Interviewer: Let's begin with the two chains, the target first and then the nanobody (VHH) that serves as the first template.

Target, an ACT domain-containing protein from Paenibacillus: MRTHVLSILLERRPQALQRVTGLLSRGNVDVERWVLGMGDEKDEWQVVLAIRADNTGLNWLIQRLDRQLEVTTVTCCDWKDPEIREWVSRVTGLPCERED

Starting nanobody: QVKLEESGGGLVQAGGSLRLSCAASGRSFRGLDMGWFRQTPGKERELVAAIFSLSGGTHYADSVKGRFTISRDNAKSTVYLQMNSLKPEDTAVYYCAALDLRTFKAYWGPGTQVTVSS

Where do they meet?

Designer: Numbering runs sequentially along each chain, not by an antibody scheme. The target offers a helix with W87, V88, R90 and V91, flanked by acidic E83 and E86. Beside it are strands with V5, S7, L9, V35, G37, Q46 and V48, and a loop with D40. On the binder, D33, F37, A97 and L99 pack against target W87, while F52 reaches R90 and V91. L54 packs on V35, G37 and V48, and F104 fills a pocket lined by V5, L6 and V88. R102 forms a salt bridge with D40. Structures and binding effects alike are computer predictions, and nothing here has been measured.

Interviewer: The first round has two neighboring CDR3 replacements, R102W + T103I. How do they fare?

Designer: Together they are computed to be unfavorable, so the template stays. R102 packs on target L9 and D40, bridges to D40 and makes a backbone hydrogen bond to T75; T103 only grazes T75. The variant's pose is too uncertain to read new contacts. A likely factor is that tryptophan has no charge to offer D40, though the pair can't be separated.

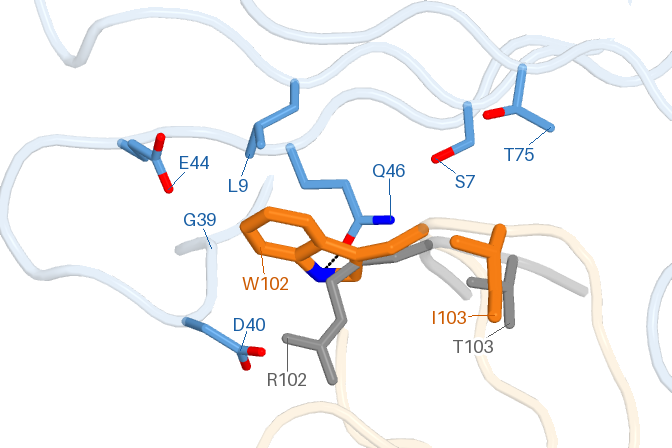
Close-up of R102W + T103I, with old side chains gray, new ones orange and target residues, including L9, D40 and T75, blue. Throughout, dashed lines are the polar contacts of just the one model drawn; the description keeps to bonds found in a majority of the models.

Interviewer: Next, L101Q + R102L, also in CDR3?

Designer: This pair is computed to be unfavorable too. L101 makes backbone hydrogen bonds to target S7 and Q46, and R102 has the contacts just described. The model doesn't place the new side chains dependably. Leucine can't replace arginine's charge near D40, which may contribute, but the share due to L101Q is unknown. The template is unchanged.

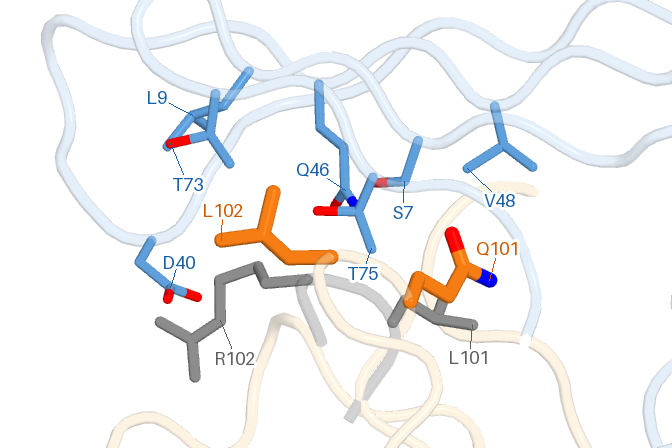
Close-up of L101Q + R102L near target S7, D40, Q46 and T75.

Interviewer: Now a larger, aromatic side chain in CDR2, with a polar one in CDR3: L54Y + T103Q.

Designer: Computed to be unfavorable, and not carried forward. L54 sits against target V35, G37 and V48, a largely nonpolar patch, while T103 has only a marginal contact with T75. Tyrosine's bulk and hydroxyl may suit that patch less well than leucine, but without a reliable pose, that remains a guess.

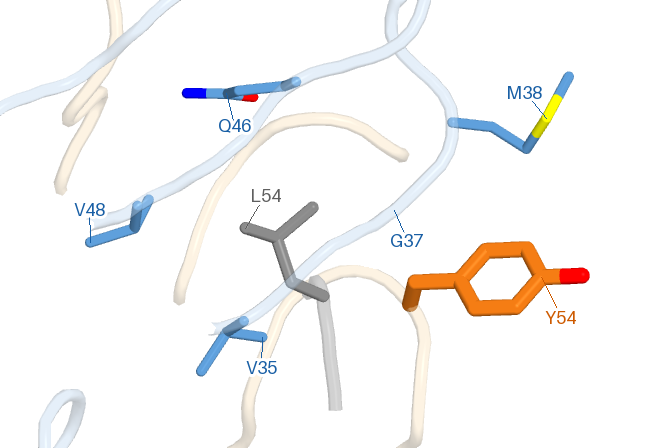
Close-up of L54Y, laid onto the earlier design's pose, beside target V35, G37 and V48.

Interviewer: And L54Q + L101A, which touches both loops again?

Designer: The template survives, as this double replacement is computed to be unfavorable. It puts a polar amide where L54 packs on V35, G37 and V48, and shortens L101, whose backbone bonds to S7 and Q46. Glutamine's polarity is a plausible handicap beside those valines. The variant's own contacts can't be trusted, and neither replacement can be blamed alone.

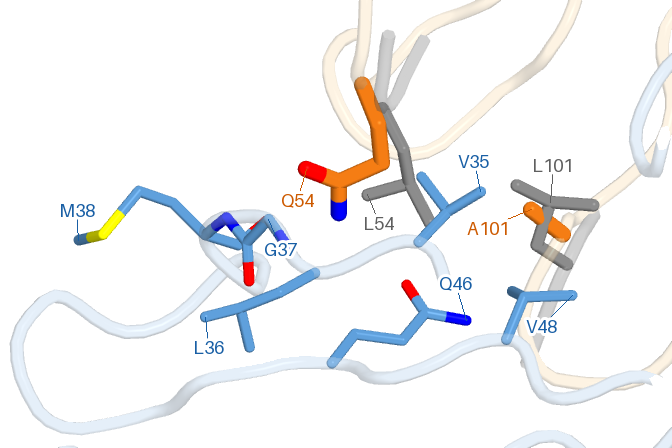
Close-up of L54Q, from the L54Q + L101A round, laid onto the earlier design's pose near target V35, G37 and V48.

Interviewer: The following round trims one hydrophobic side chain and enlarges another: F52L in CDR2 and A106I in CDR3.

Designer: The combination is computed to be strongly favorable, and both replacements enter the template. At 52, packing on target R90 and V91 shrinks to V91 alone. At 106, alanine had no steady target contact, whereas isoleucine packs on E83, I84 and W87. Elsewhere, R27 gains a salt bridge with D40, F37 reaches E83 and L47 reaches E86, while L101 drops its bond to Q46. The added nonpolar surface at 106 probably helps, but the round doesn't isolate it from F52L.

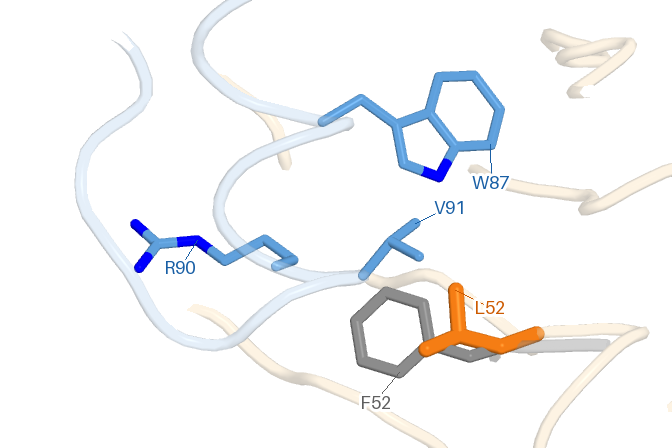
Close-up of F52L with target W87, R90 and V91.

Interviewer: On that new template, what about A50V in CDR2 with R102H in CDR3?

Designer: That is computed to be strongly unfavorable, so neither is kept. V50 gains packing on target W87, and H59 picks up V91. H102 keeps its contact with L9 and its backbone bond to T75 but loses the salt bridge with D40, and F104 no longer packs on V88. Histidine is a weaker partner for an acid than arginine, since it is mostly neutral at physiological pH. That fits the result, although A50V may also matter.

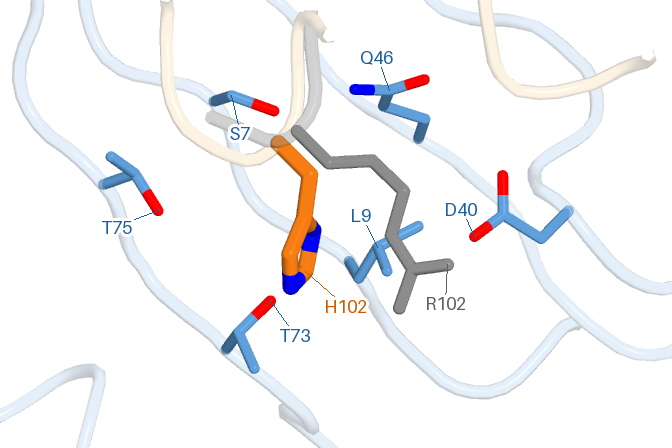
Close-up of R102H around target L9, D40 and T75.

Interviewer: Then A97I + L101H, both in CDR3.

Designer: Again the prediction is strongly unfavorable, and the template holds. A97 packs on target W87; L101 packs on V48 and V91 and bonds through its backbone to S7. The altered loop has no trustworthy pose. Swapping leucine for a polar ring beside two valines may cost packing, while the effect of a bulkier residue at 97 can't be told apart.

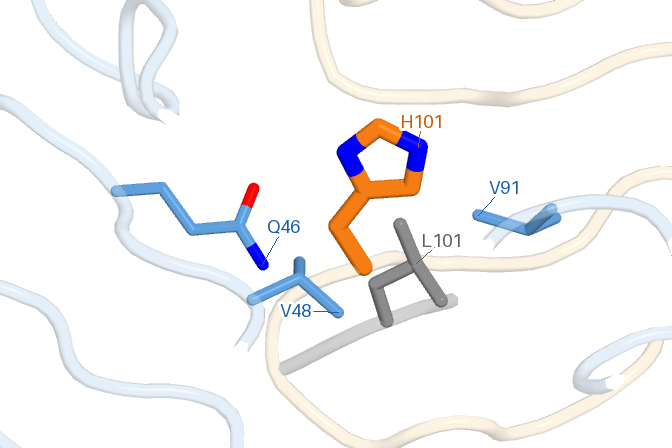
Close-up of L101H near target Q46, V48 and V91.

Interviewer: L52I + L99V changes only the shape of two aliphatic side chains. Does that register?

Designer: It does: the pair is computed to be favorable, and both replacements are carried forward. I52 packs on target R90 as well as V91, and V99 stays on W87. L47 and A50 now reach W87 too, and L101 regains its bond to Q46, while A97 and I106 let go of W87. Both positions remain nonpolar, as this surface seems to suit, but the credit is shared.

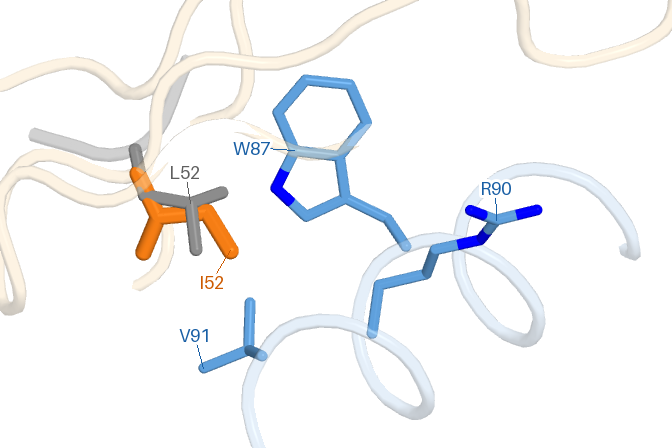
Close-up of L52I with target W87, R90 and V91.

Interviewer: Next comes a charge in CDR1 and a slightly larger CDR3 side chain: G35E + V99I.

Designer: Computed to be unfavorable, despite some new contacts. E35 forms a salt bridge with target R90, where glycine hardly met W87, and I99 adds I84 to its W87 packing. L101 and F104 also gain W87. Yet F37, L47 and A50 all lose their packing on W87, which may outweigh the new charge pair. The template stays.

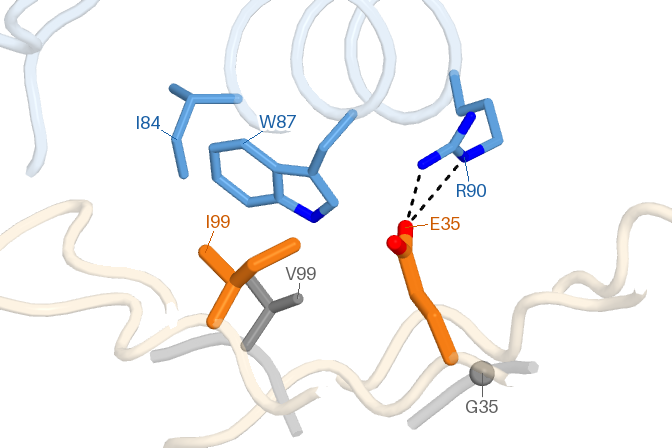
Close-up of G35E + V99I with target I84, W87 and R90.

Interviewer: L54Q returns, this time with L101D.

Designer: It is computed to be strongly unfavorable. In the present template, L54 packs on target V35, G37, Q46 and V48; L101 packs on V91 and bonds through its backbone to S7 and Q46. The model gives no dependable placement for either new side chain. Polar and charged groups are poorly matched to the valines here, a reasonable inference for the pair but not for either member alone. Nothing is adopted.

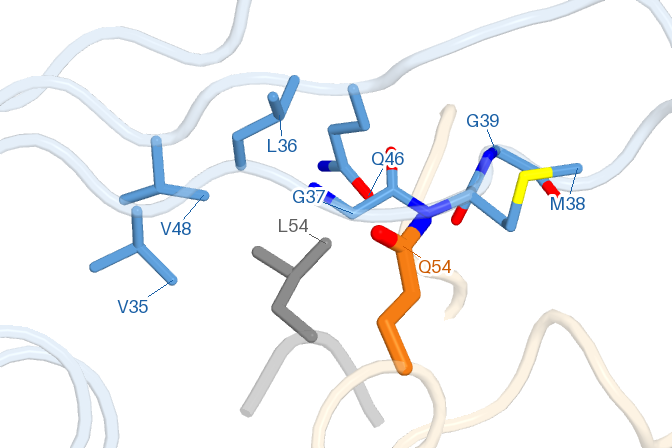
Close-up of L54Q, laid onto the earlier design's pose, near target V35, G37, Q46 and V48.

Interviewer: What of V99L + I106T in CDR3?

Designer: The template keeps V99 and I106, because this round is computed to be unfavorable. L99 still packs on target W87, but T106 retains only a fleeting contact with I84, where isoleucine packs on E83 and I84. A97 gains W87; L47 and A50 lose it, and F37 loses E83. Threonine's smaller, more polar side chain probably weakens the nonpolar contact, though V99L could contribute.

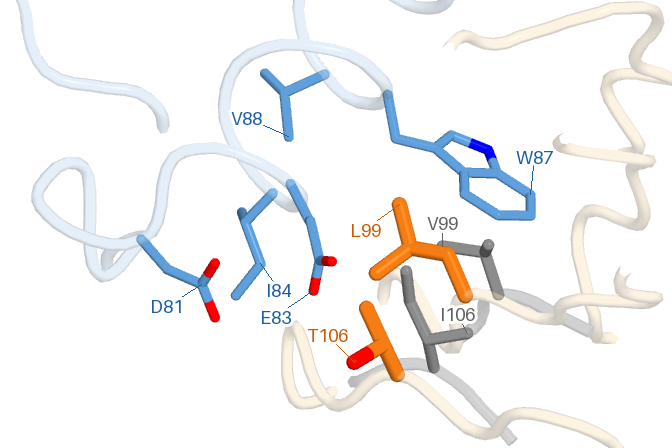
Close-up of V99L + I106T beside target E83, I84 and W87.

Interviewer: Now a single replacement in CDR1, D33E. Same charge, one more carbon group.

Designer: It is computed to be favorable, and with no partner in the round, the credit is its own. E33 joins the template. D33 both hydrogen-bonds to and packs on target W87; E33 only packs there, and L47 loses R90. The contact list therefore doesn't explain the gain. The longer side chain may simply offer W87 more nonpolar surface.

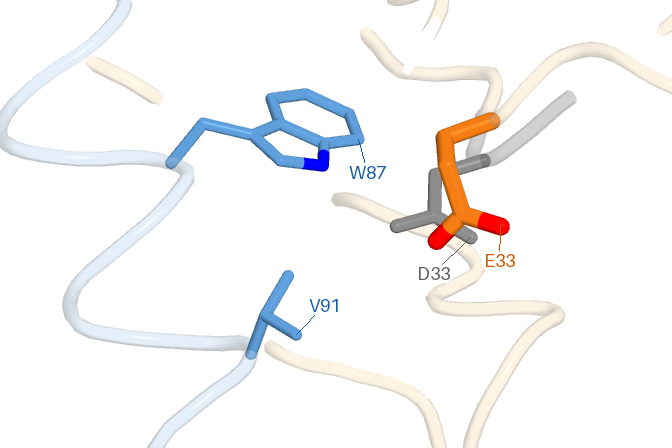
Close-up of D33E with target W87 and V91.

Interviewer: H59F in CDR2 + A98D in CDR3?

Designer: Computed to be neither favorable nor unfavorable, so the template is retained. H59 hydrogen-bonds to target R90 and packs on it; F59 keeps only the packing. Position 98 has no steady target contact with either residue. An aromatic ring can still cover arginine, which may be why the change is tolerated.

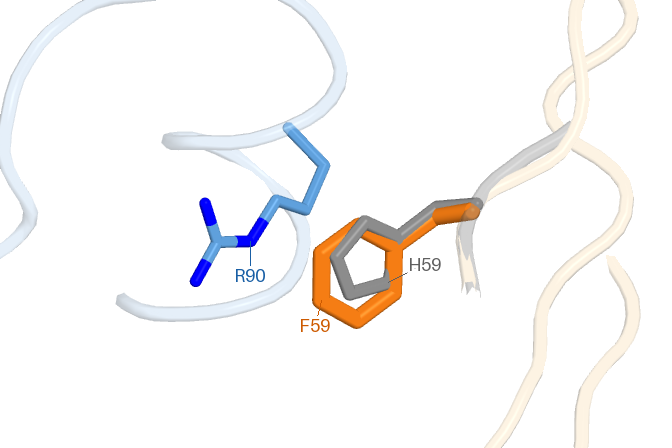
Close-up of H59F, from the H59F + A98D round, at target R90.

Interviewer: And R27K in CDR1 with a proline in CDR2, I52P?

Designer: That pair is computed to be strongly unfavorable and goes no further. K27 loses the salt bridge with target D40, and P52 loses all steady contact where I52 packs on W87 and V91. F37 and W108 also let go of E83, and L47 of E86. Proline is rigid and lacks isoleucine's reach, a likely problem, but this round alone can't apportion the loss.

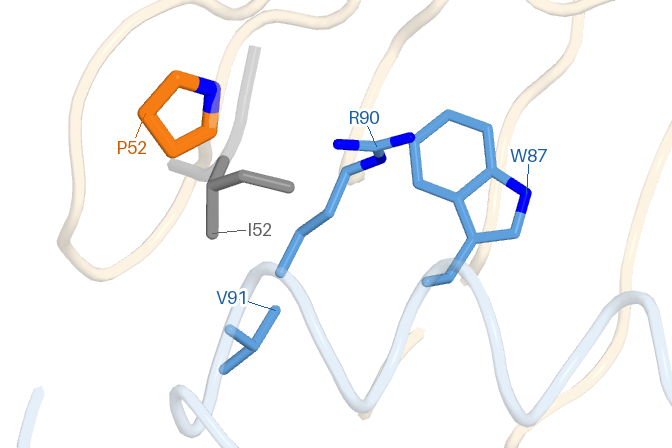
Close-up of I52P with target W87, R90 and V91.

Interviewer: H59F comes back with a different partner, T103N.

Designer: The effect is computed to be negligible, and the template doesn't change. F59 again packs on target R90 without the hydrogen bond. N103, like threonine, makes only a marginal contact with T75, and S28 gains a hydrogen bond to D40. As before, ring packing on R90 may be enough to offset the lost bond.

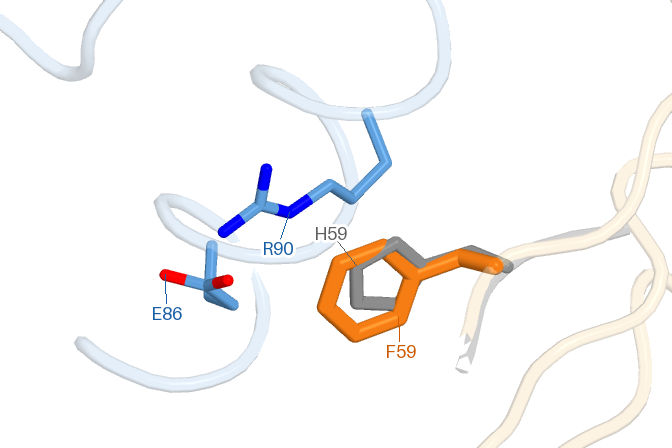
Close-up of H59F, from the H59F + T103N round, near target E86 and R90.

Interviewer: What happens with S55D in CDR2 + L101G in CDR3?

Designer: They are computed to be strongly unfavorable together. S55 only skims target V35, while L101 packs on V91 and bonds through its backbone to S7. Glycine has no side chain to cover V91 and makes a loop more flexible, so it is a plausible culprit. The pose is unreliable, however, and S55D isn't ruled out. The template stands.

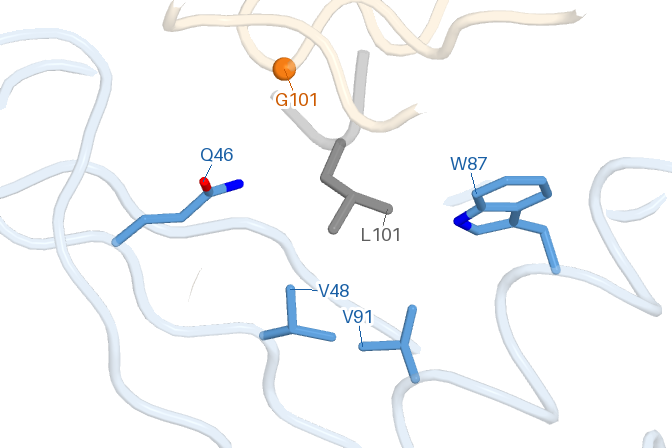
Close-up of L101G, laid onto the earlier design's pose, near target Q46, V48 and V91.

Interviewer: I52F + L101M keeps both positions hydrophobic. How does that look?

Designer: Computed to be unfavorable, even though contacts increase. F52 adds target R90 to W87 and V91; M101 keeps S7, regains a backbone bond to Q46 and packs on V48, V88 and V91. The contacts don't explain the drop, so more of them isn't automatically better. I52 and L101 remain.

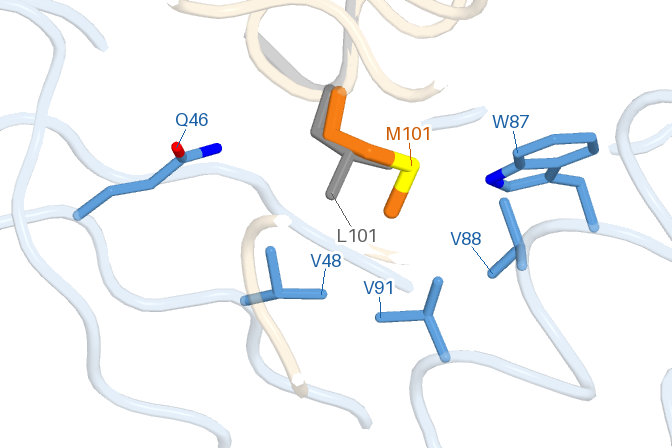
Close-up of I52F + L101M with target V48, W87 and V91.

Interviewer: Then E33D + V99L, which restores two earlier residues.

Designer: The reversal is computed to be strongly unfavorable, and the template keeps E33 and V99. D33 and L99 each still pack on target W87, and A97 and I106 gain it, but L47 and I52 lose it. The shorter acid may cover W87 less well, in line with the D33E round; how much V99L adds is unclear.

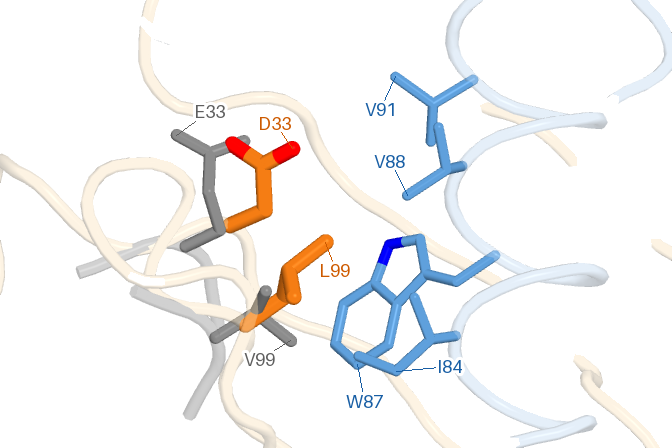
Close-up of E33D + V99L around target I84, W87 and V91.

Interviewer: And R27K + H59E?

Designer: On balance, computed to be neutral, so the template is kept. K27 loses its salt bridge with target D40, while E59 gains one with R90 and still packs there. S28 bonds to D40, and L47 packs on R90. Opposite charges at 59 and R90 may compensate for the loss at 27.

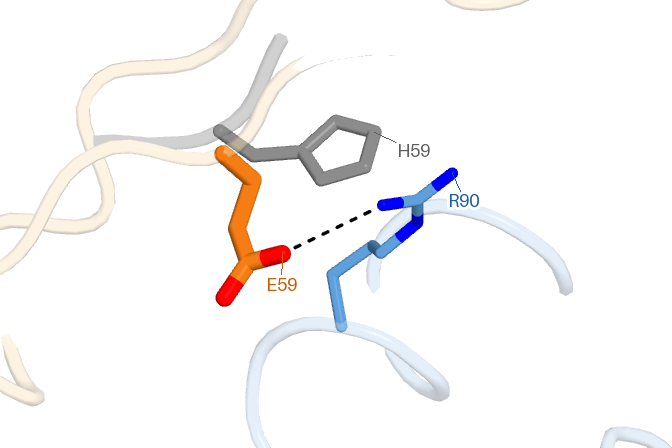
Close-up of H59E at target R90.

Interviewer: Which design stands at the end?

Designer: The template carrying D33E, F52I, L99V and A106I, computed to be strongly favorable relative to the start.

Final nanobody: QVKLEESGGGLVQAGGSLRLSCAASGRSFRGLEMGWFRQTPGKERELVAAIISLSGGTHYADSVKGRFTISRDNAKSTVYLQMNSLKPEDTAVYYCAAVDLRTFKIYWGPGTQVTVSS

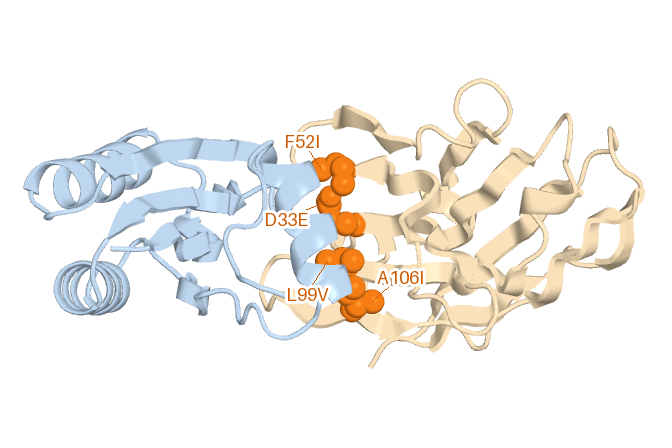
The whole final complex, with the target pale blue, the binder pale orange and the side chains that differ from the start shown as orange spheres.

Interviewer: So what does this target want from a binder?

Designer: The predictions favor nonpolar cover over W87 and V91, with charge kept at the edges. Position 52 does best as isoleucine; proline and phenylalanine fare worse, each in a pair. Valine is the best choice seen at 99, and isoleucine at 106, though both arrived with partners. At 33, glutamate beats aspartate on its own evidence.

Leucine is the safest choice at 54, against V35, G37 and V48, and at 101, beside V91. Every substitute tried there ranks lower, always in combination. Keep arginine at 102 for D40: tryptophan, leucine and histidine all accompany losses. Position 59 is forgiving, accepting histidine, phenylalanine or glutamate against R90. Avoid polar replacements in the nonpolar patches, and don't judge a design by its number of contacts alone.